The target is a bacterial RidA family protein.

Target sequence: MKYTVLLLLLFVNSALLAQDNGIVKEKWHWDNKLKQDTTAGYAQVVKVGNVLYISGAVSTEITPGGITQVYRALERSLKSFGATFQNVVKENLYTTDIEAMKRNNNSRKIFYKNDFPAATWVQVSRLYMPEAKLEVELVAHLPGN

Starting binder sequence: DSDIDKMTIKERAAEILRIAEAGDKTEAAQRRFRLLVMKAASMDEDELLAVLSKEDKKKIRKYLGKVNLPGVEQFFSED

Here is the predicted structure of the unmutated complex.
Amino acid sequence: MKYTVLLLLLFVNSALLAQDNGIVKEKWHWDNKLKQDTTAGYAQVVKVGNVLYISGAVSTEITPGGITQVYRALERSLKSFGATFQNVVKENLYTTDIEAMKRNNNSRKIFYKNDFPAATWVQVSRLYMPEAKLEVELVAHLPGN
Amino acid sequence: DSDIDKMTIKERAAEILRIAEAGDKTEAAQRRFRLLVMKAASMDEDELLAVLSKEDKKKIRKYLGKVNLPGVEQFFSED
Repeated sequence: MKYTVLLLLLFVNSALLAQDNGIVKEKWHWDNKLKQDTTAGYAQVVKVGNVLYISGAVSTEITPGGITQVYRALERSLKSFGATFQNVVKENLYTTDIEAMKRNNNSRKIFYKNDFPAATWVQVSRLYMPEAKLEVELVAHLPGN
Repeated sequence: DSDIDKMTIKERAAEILRIAEAGDKTEAAQRRFRLLVMKAASMDEDELLAVLSKEDKKKIRKYLGKVNLPGVEQFFSED
């Protein structure tokens, strides 16, 4: 009886300390979850609470077609947890040709329906895939209750 | 792989399917497959997917399950 109460108190104290450092991640992947998680080493979407962290979508062209396929891929990622572009609060855009992206911005703008996120656009010398010219990642917020 | 830039989307789709049906897992075939898909989708994703039948896409997904080509799977996902 006495030792049982002491053990419960020790267990409760340990759980409270551990609780402050834990987060719950829900993940979404393309069709091959194990390959993406183990071999490639990333999830396509990670949800923590009401926040979605969305891995980059890539194009080899900075044309209307190339931009459209990027934002369609991002749309599929958003939909994995019931979000739309209206839930996007931050966009990071990486490109090898910022002037081409600026000229073709209308192909991107259509997806936001005039509700634009906070955005950072930078030109880089190279993306992860050598042939890539555009990569876009997002942060989205699901509504609370 | 410089020849890819001169190919139509229909020609790229045919070569994509040929590599997938052959099950060619060599580094050269995987690199060529990735380039064919990415460049075709970046040109016109709708045309790429329209010229491939439902059965063709199933063969491609089977091949993608046997190789590691991140970023390519998104175009043929059932989701």

All structures and binding outcomes here are computed predictions, not measurements.

## Step 1: position 42

The edit is S to A at binder position 42, where serine hydrogen-bonds to target S59 and T60. Adding it should make binding no different. Alanine loses those bonds but keeps the packing on target E61 and a backbone hydrogen bond to G66, so the hydroxyl seems dispensable. The starting design remains the baseline.

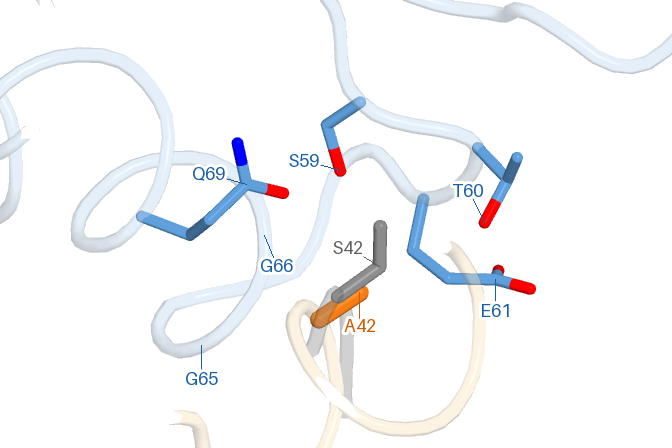
S to A at 42 near target S59, T60, E61 and G66, with the old side chain gray, the new one orange and target residues blue. Only one of the repeated predictions is pictured each time, with dashes for its possible hydrogen bonds; the text goes by what most predictions agree on, which may be fewer bonds.

## Step 2: position 79

The edit is D to N at position 79, the binder's last residue, which has no lasting target contact. Against the target, it makes for a better predicted binder and joins the baseline. N79 lies against target W28, and its backbone hydrogen-bonds to D31. Removing a negative charge probably lets the tail settle near that aspartate. Elsewhere, binder S42 loses its bonds to target T60.

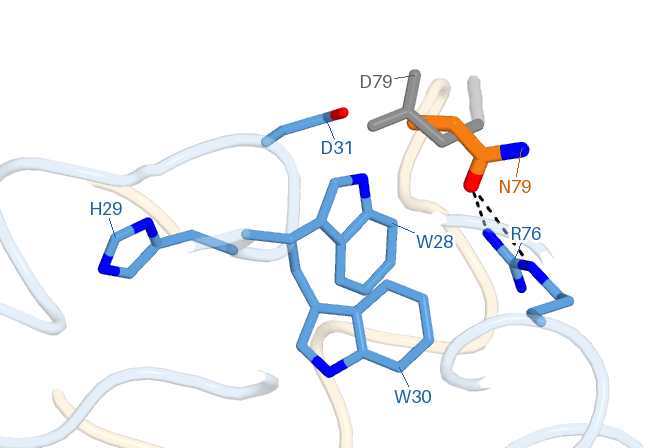
D to N at 79, with target W28, H29, W30 and D31.

## Step 3: position 68

The edit is N to D at position 68, a loop residue resting on target T39. On this prediction, binding would be no different, and the baseline stands. Aspartate only grazes target K35 and T39, which suggests the original contact contributes little.

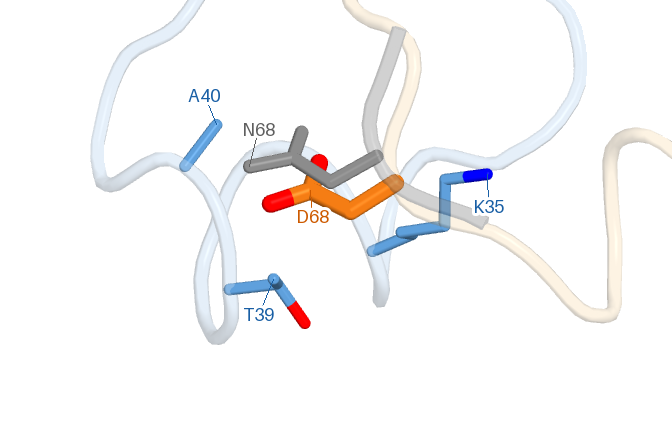
N to D at 68, with target K35, T39 and A40.

## Step 4: position 41

The edit is A to L at position 41, a helix residue that just brushes target G65 and Q69. Where it is made, predicted affinity falls sharply, so it is discarded. Leucine packs against target Q69, but binder S42 loses its backbone bond to target G66, and salt bridges to target E61 and R72 disappear. The larger side chain may wedge the helix away.

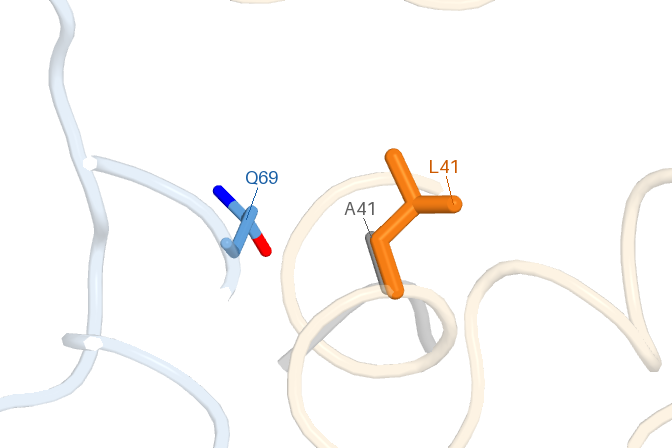
A to L at 41, with target Q69.

## Step 5: position 75

The edit is F to E at position 75, whose ring lies against target Q69. After it, the expected affinity is far lower, and F75 stays. No reliable bound arrangement emerges, so there are no new contacts to read. Replacing a hydrophobic ring with a charge may unseat the binder's tail.

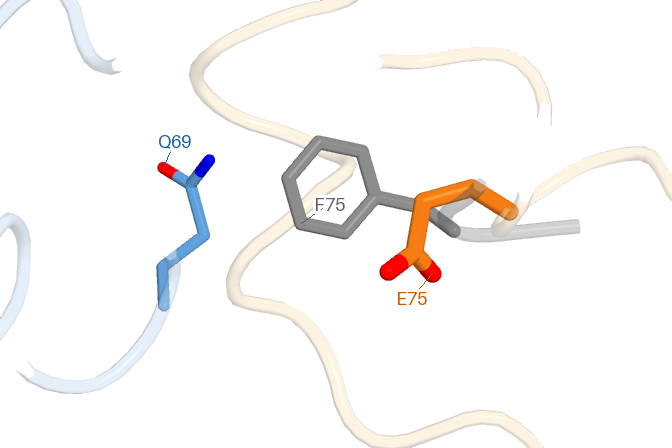
F to E at 75, with target Q69.

## Step 6: position 78

The edit is E to R at position 78. The glutamate's backbone hydrogen-bonds to target D31, while their negative charges sit close together. With this edit, the binder likely ranks alongside the baseline, which is unchanged. Arginine keeps the bond and packs on D31. Reversing the charge brings no clear gain, so the backbone probably matters more here.

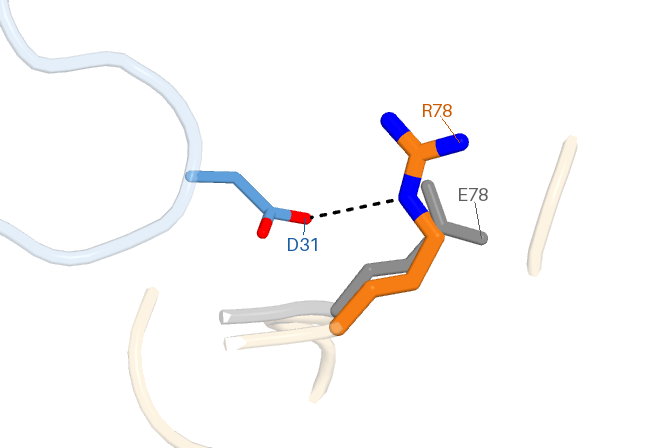
E to R at 78, with target D31.

## Step 7: position 31

The edit is R to N at position 31, where arginine forms a salt bridge with target E131. Adding it should leave binding about the same, and it is not kept. Asparagine makes no persistent contact. Binder K39 now packs against target E131, perhaps offsetting the loss.

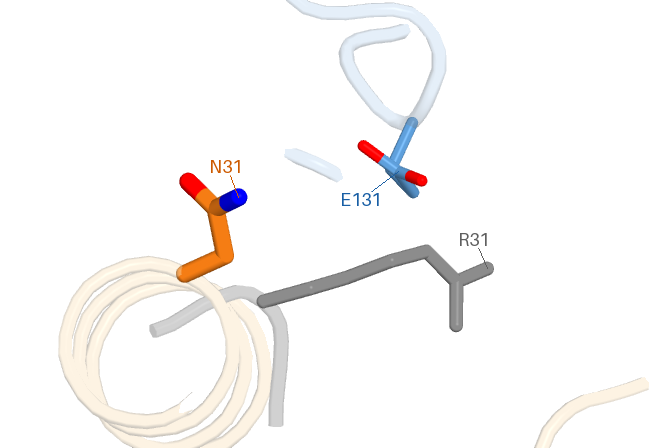
R to N at 31, with target E131.

## Step 8: position 42

The edit is again S to A at position 42, now with N79 in the binder. Serine here packs on target E61 and shares a backbone bond with G66. Against the target, the edit makes for a better binder by prediction, and A42 enters the baseline. The contacts are unchanged and do not explain the gain. Unlike in step 1, the hydroxyl has no target partner to lose, so alanine's preference for helices may tip the balance.

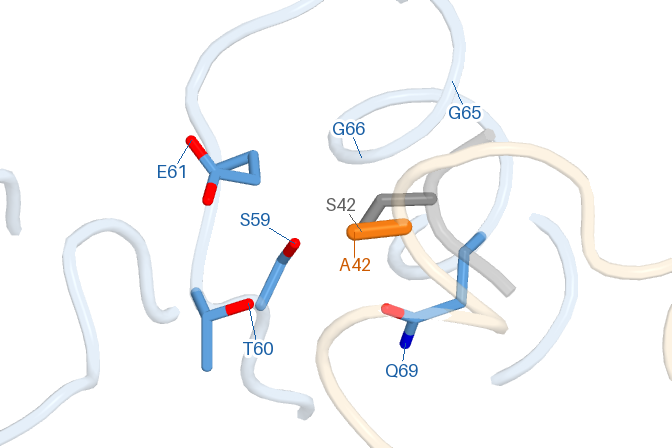
S to A at 42, with target S59, T60, E61 and G66.

## Step 9: positions 42, 46, 77 and 79

The edits are A to D at position 42, D to E at 46, S to D at 77 and N to Q at 79. On the target, the old residues respectively touch E61 and G66, pair with R72, hydrogen-bond to D31, and contact W28, H29, D31 and R76. On this prediction, the set would make binding much weaker, and it is dropped.

Binder D42 gains hydrogen bonds to target S59, T60 and Q69, but E46 loses the salt bridge, D77 sets its charge beside target D31, and Q79 holds only target W28. Any of these could contribute.

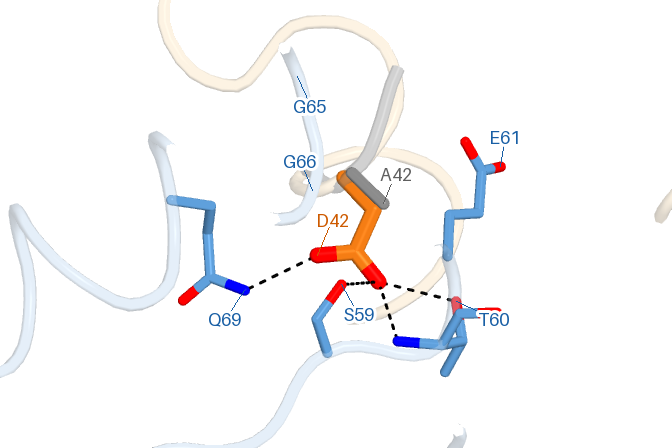
A to D at 42, with target S59, T60, E61 and Q69.

## Step 10: positions 41, 46, 74 and 79

The edits are A to P at position 41, D to K at 46, Q to P at 74 and N to Q at 79. Binder A41 skims target G65 and Q69, D46 pairs with target R72, Q74 contacts target W30 and R76, and N79 holds the tail by target W28. Where these edits are made, modelled affinity drops steeply, and none is kept.

Binder P74 packs on target W30 and A73, but K46 loses the salt bridge and Q79 hardly reaches the target. Proline at 41 may also distort the helix, since neighbouring A42 loses its contacts.

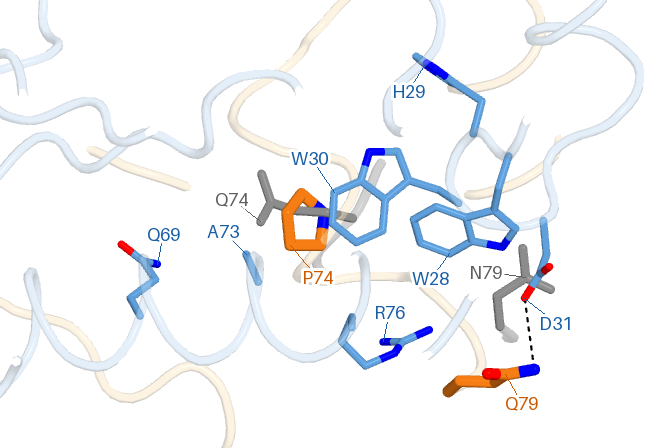
Q to P at 74 and N to Q at 79, with target W28, W30, D31, A73 and R76.

## Step 11: position 74

The edit is Q to P at position 74 alone. Glutamine rests on target W30, and its backbone hydrogen-bonds to R76. After the edit, predicted affinity is much lower, so the baseline holds. Proline keeps W30 but loses the bond, and the binder shifts, pulling A42 off target E61 and G66. In this sequence, the stiffer loop seems to favor a poorer placement.

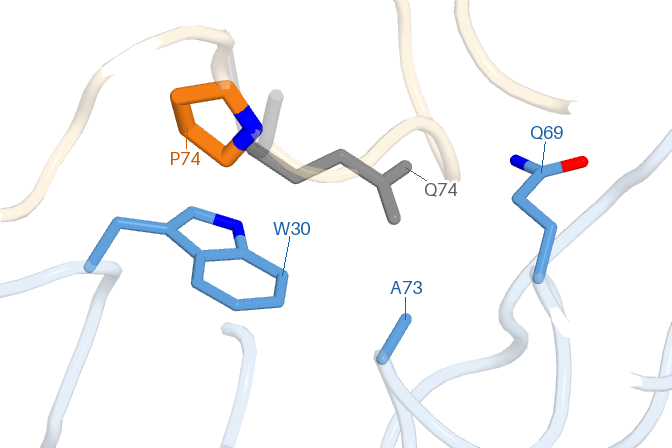
Q to P at 74, with target W30, Q69 and A73.

## Step 12: positions 41, 43, 68 and 76

The edits are A to Q at position 41, M to A at 43, N to L at 68 and F to L at 76. Binder N68 packs on target T39, while the others only graze target G65, Q69 or D31. With these edits, the binder likely ranks far below the baseline, and they are set aside.

Binder Q41 packs on target Q69 and L68 adds target A40, yet unedited D46, F75 and S77 lose contacts. Crowding at 41 would echo step 4, though removing bulky M43 and F76 could also loosen the binder's fold.

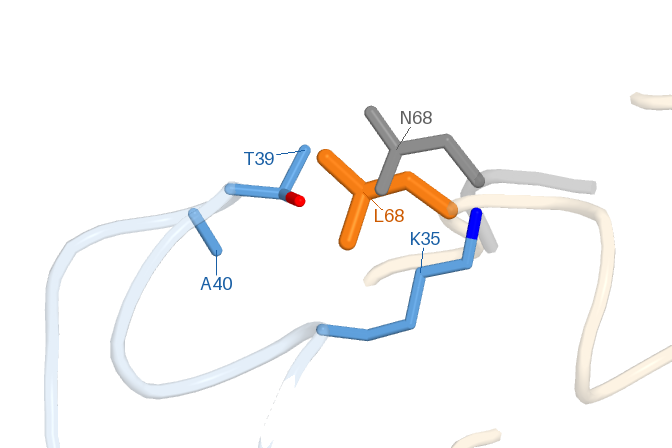
N to L at 68, with target K35, T39 and A40.

## Step 13: positions 42, 65, 73 and 79

The edits are A to T at position 42, G to T at 65, E to N at 73 and N to Y at 79. On the target, the old residues respectively sit by E61 and G66, N32 and K35, W30, and W28. Adding the set should make binding far weaker, and the baseline stays. The binder finds no dependable placement, leaving no contacts to single out a cause.

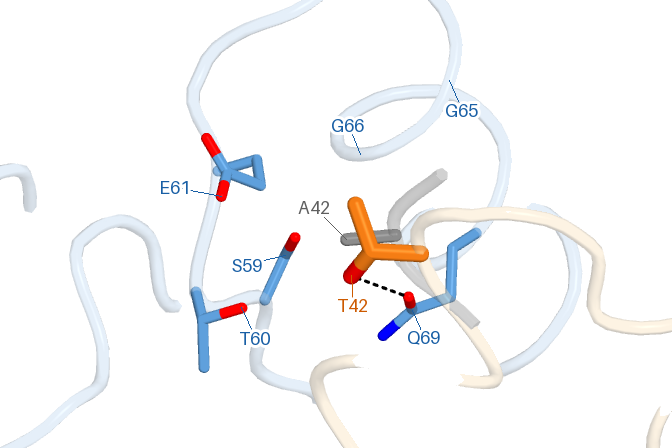
A to T at 42, with target S59, T60, E61 and G66.

## Step 14: positions 34, 35, 64 and 66

The edits are R to H at position 34, L to V at 35, L to Y at 64 and K to Q at 66. Binder R34 packs on target M129 and pairs with E131, L35 also meets target E131, and the other two lightly touch target K35. Against the target, the set makes for a worse predicted binder and is not kept.

Binder V35 retains its contact and Y64 hydrogen-bonds to target D31, but H34 lacks the salt bridge. Binder M38 also leaves target M129. Losses on this patch may outweigh the new bond.

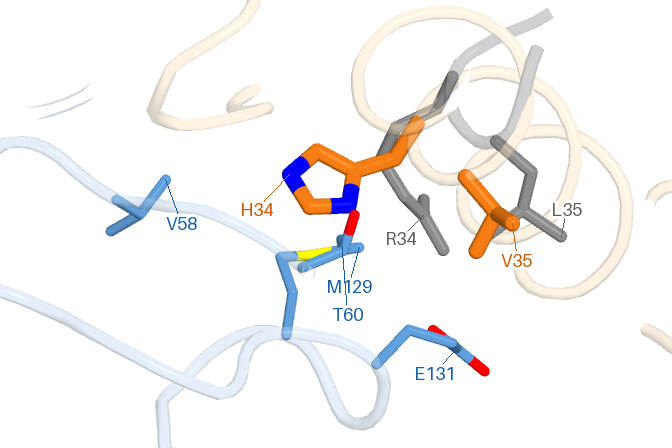
R to H at 34 and L to V at 35, with target V58, T60, M129 and E131.

## Step 15: positions 38, 48, 67 and 74

The edits are M to F at position 38, L to F at 48, V to T at 67 and Q to P at 74. Binder M38 packs on target V58 and M129, L48 has no regular contact, V67 bonds through its backbone to target K35, and Q74 meets target W30 and R76. On this prediction, the set would make binding stronger, and all four enter the baseline.

Binder F38 keeps methionine's partners and extends to target S59, T60 and Q69, while F48 and T67 make no lasting contact. Binder P74 now keeps the bond to target R76 and adds A73. The ring at 38 plausibly fills its site better, but its effect is not isolated. Given step 11, proline at 74 seems to depend on the accompanying edits.

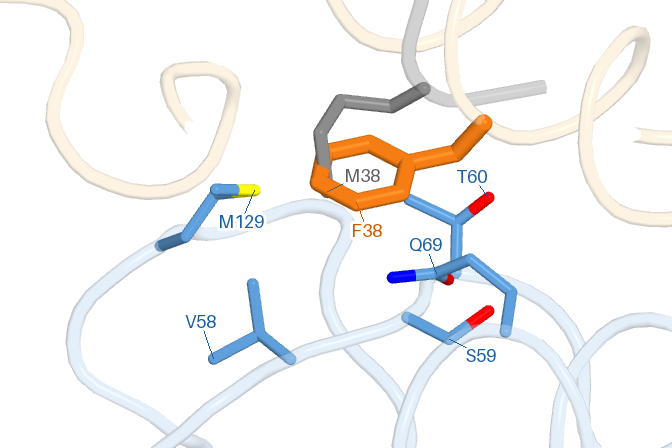
M to F at 38, with target V58, S59, T60, Q69 and M129.

## Step 16: position 68

The edit is again N to D at position 68, which now only skims target Y128. Where it is made, predicted affinity is preserved, and the baseline keeps N68. Aspartate brushes target K35 and Y128, apparently too loosely for its charge to matter.

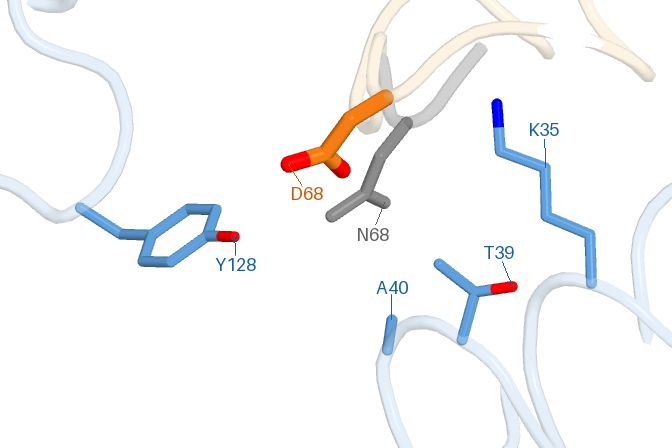
N to D at 68, with target K35, T39, A40 and Y128.

## Step 17: position 47

The edit is E to A at position 47, a helix residue with no sustained target contact. After it, the expected affinity is about the same, and the baseline is unchanged. Alanine makes no contact either, as suits a position outside the interface.

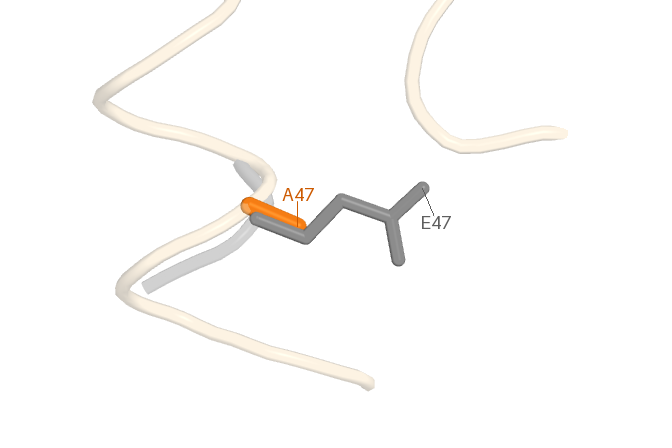
E to A at 47, with no target residue near enough to draw.

## Step 18: positions 31, 35, 42 and 61

The edits are R to Y at position 31, L to Y at 35, A to D at 42 and R to Q at 61. Binder R31 and R61 form salt bridges with target E131 and D31 respectively, while L35 and A42 rest on target E131 and E61. With these edits, the binder likely ranks far below the baseline, so they are dropped.

Both salt bridges vanish, Y35 keeps its contact, and binder F38 loses target S59 and Q69. Binder D42 again gains hydrogen bonds, but its charge beside target E61 may be costly. Its share cannot be separated from the rest.

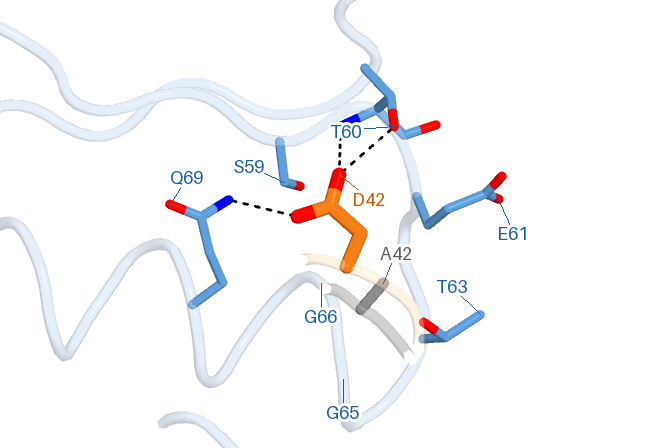
A to D at 42, with target S59, T60, E61 and Q69.

## Step 19: position 77

The edit is S to N at position 77. Serine packs on target W30, hydrogen-bonds to the side chain and backbone of D31, and bonds through its own backbone to R76. Adding the edit should make binding much weaker, and S77 stays. Asparagine retains only packing on target D31. The small hydroxyl probably fits a geometry that a longer side chain cannot match.

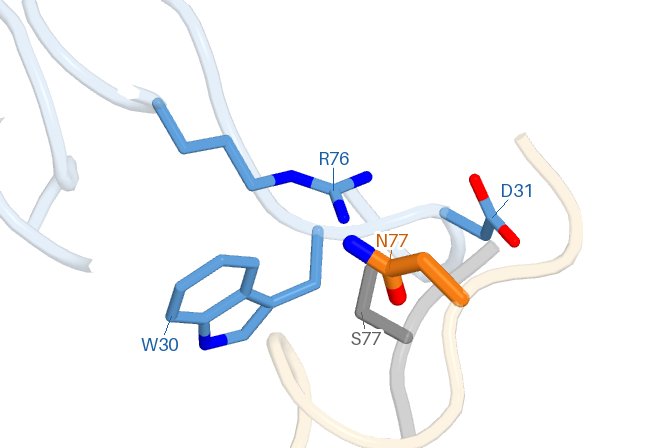
S to N at 77, with target W30, D31 and R76.

## What the predictions favor

The best design is the baseline from step 15, predicted to bind far better than the start. It carries M to F at 38, S to A at 42, L to F at 48, V to T at 67, Q to P at 74 and D to N at 79.

Final sequence: DSDIDKMTIKERAAEILRIAEAGDKTEAAQRRFRLLVFKAAAMDEDEFLAVLSKEDKKKIRKYLGKTNLPGVEPFFSEN

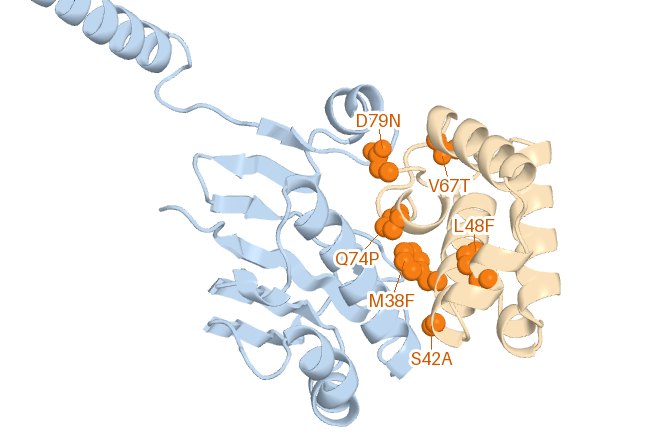
The final complex, with the target pale blue, the binder pale orange and side chains that differ from the start as orange spheres.

The predictions favor a binder that holds the target with both helices and a tail. In the helices, a large hydrophobic residue at 38 covers target V58 and M129, with phenylalanine in the best design. Small residues at 41 and 42 suit the close approach to target E61 and G66. Binder R34 pairs with target E131, and acidic 45 and 46 meet target R72.

In the tail, the favored residues are phenylalanine at 75 against target Q69, serine at 77 between target W30 and D31, and neutral asparagine at 79 on target W28. Binder positions 31, 47, 68 and 78 tolerate the single edits tried.

The predictions argue against bulk at 41, glutamate at 75, larger residues at 77, and proline at 74 without its accompanying edits. Aspartate at 42 appears only in combinations predicted to bind much more weakly, despite its extra hydrogen bonds.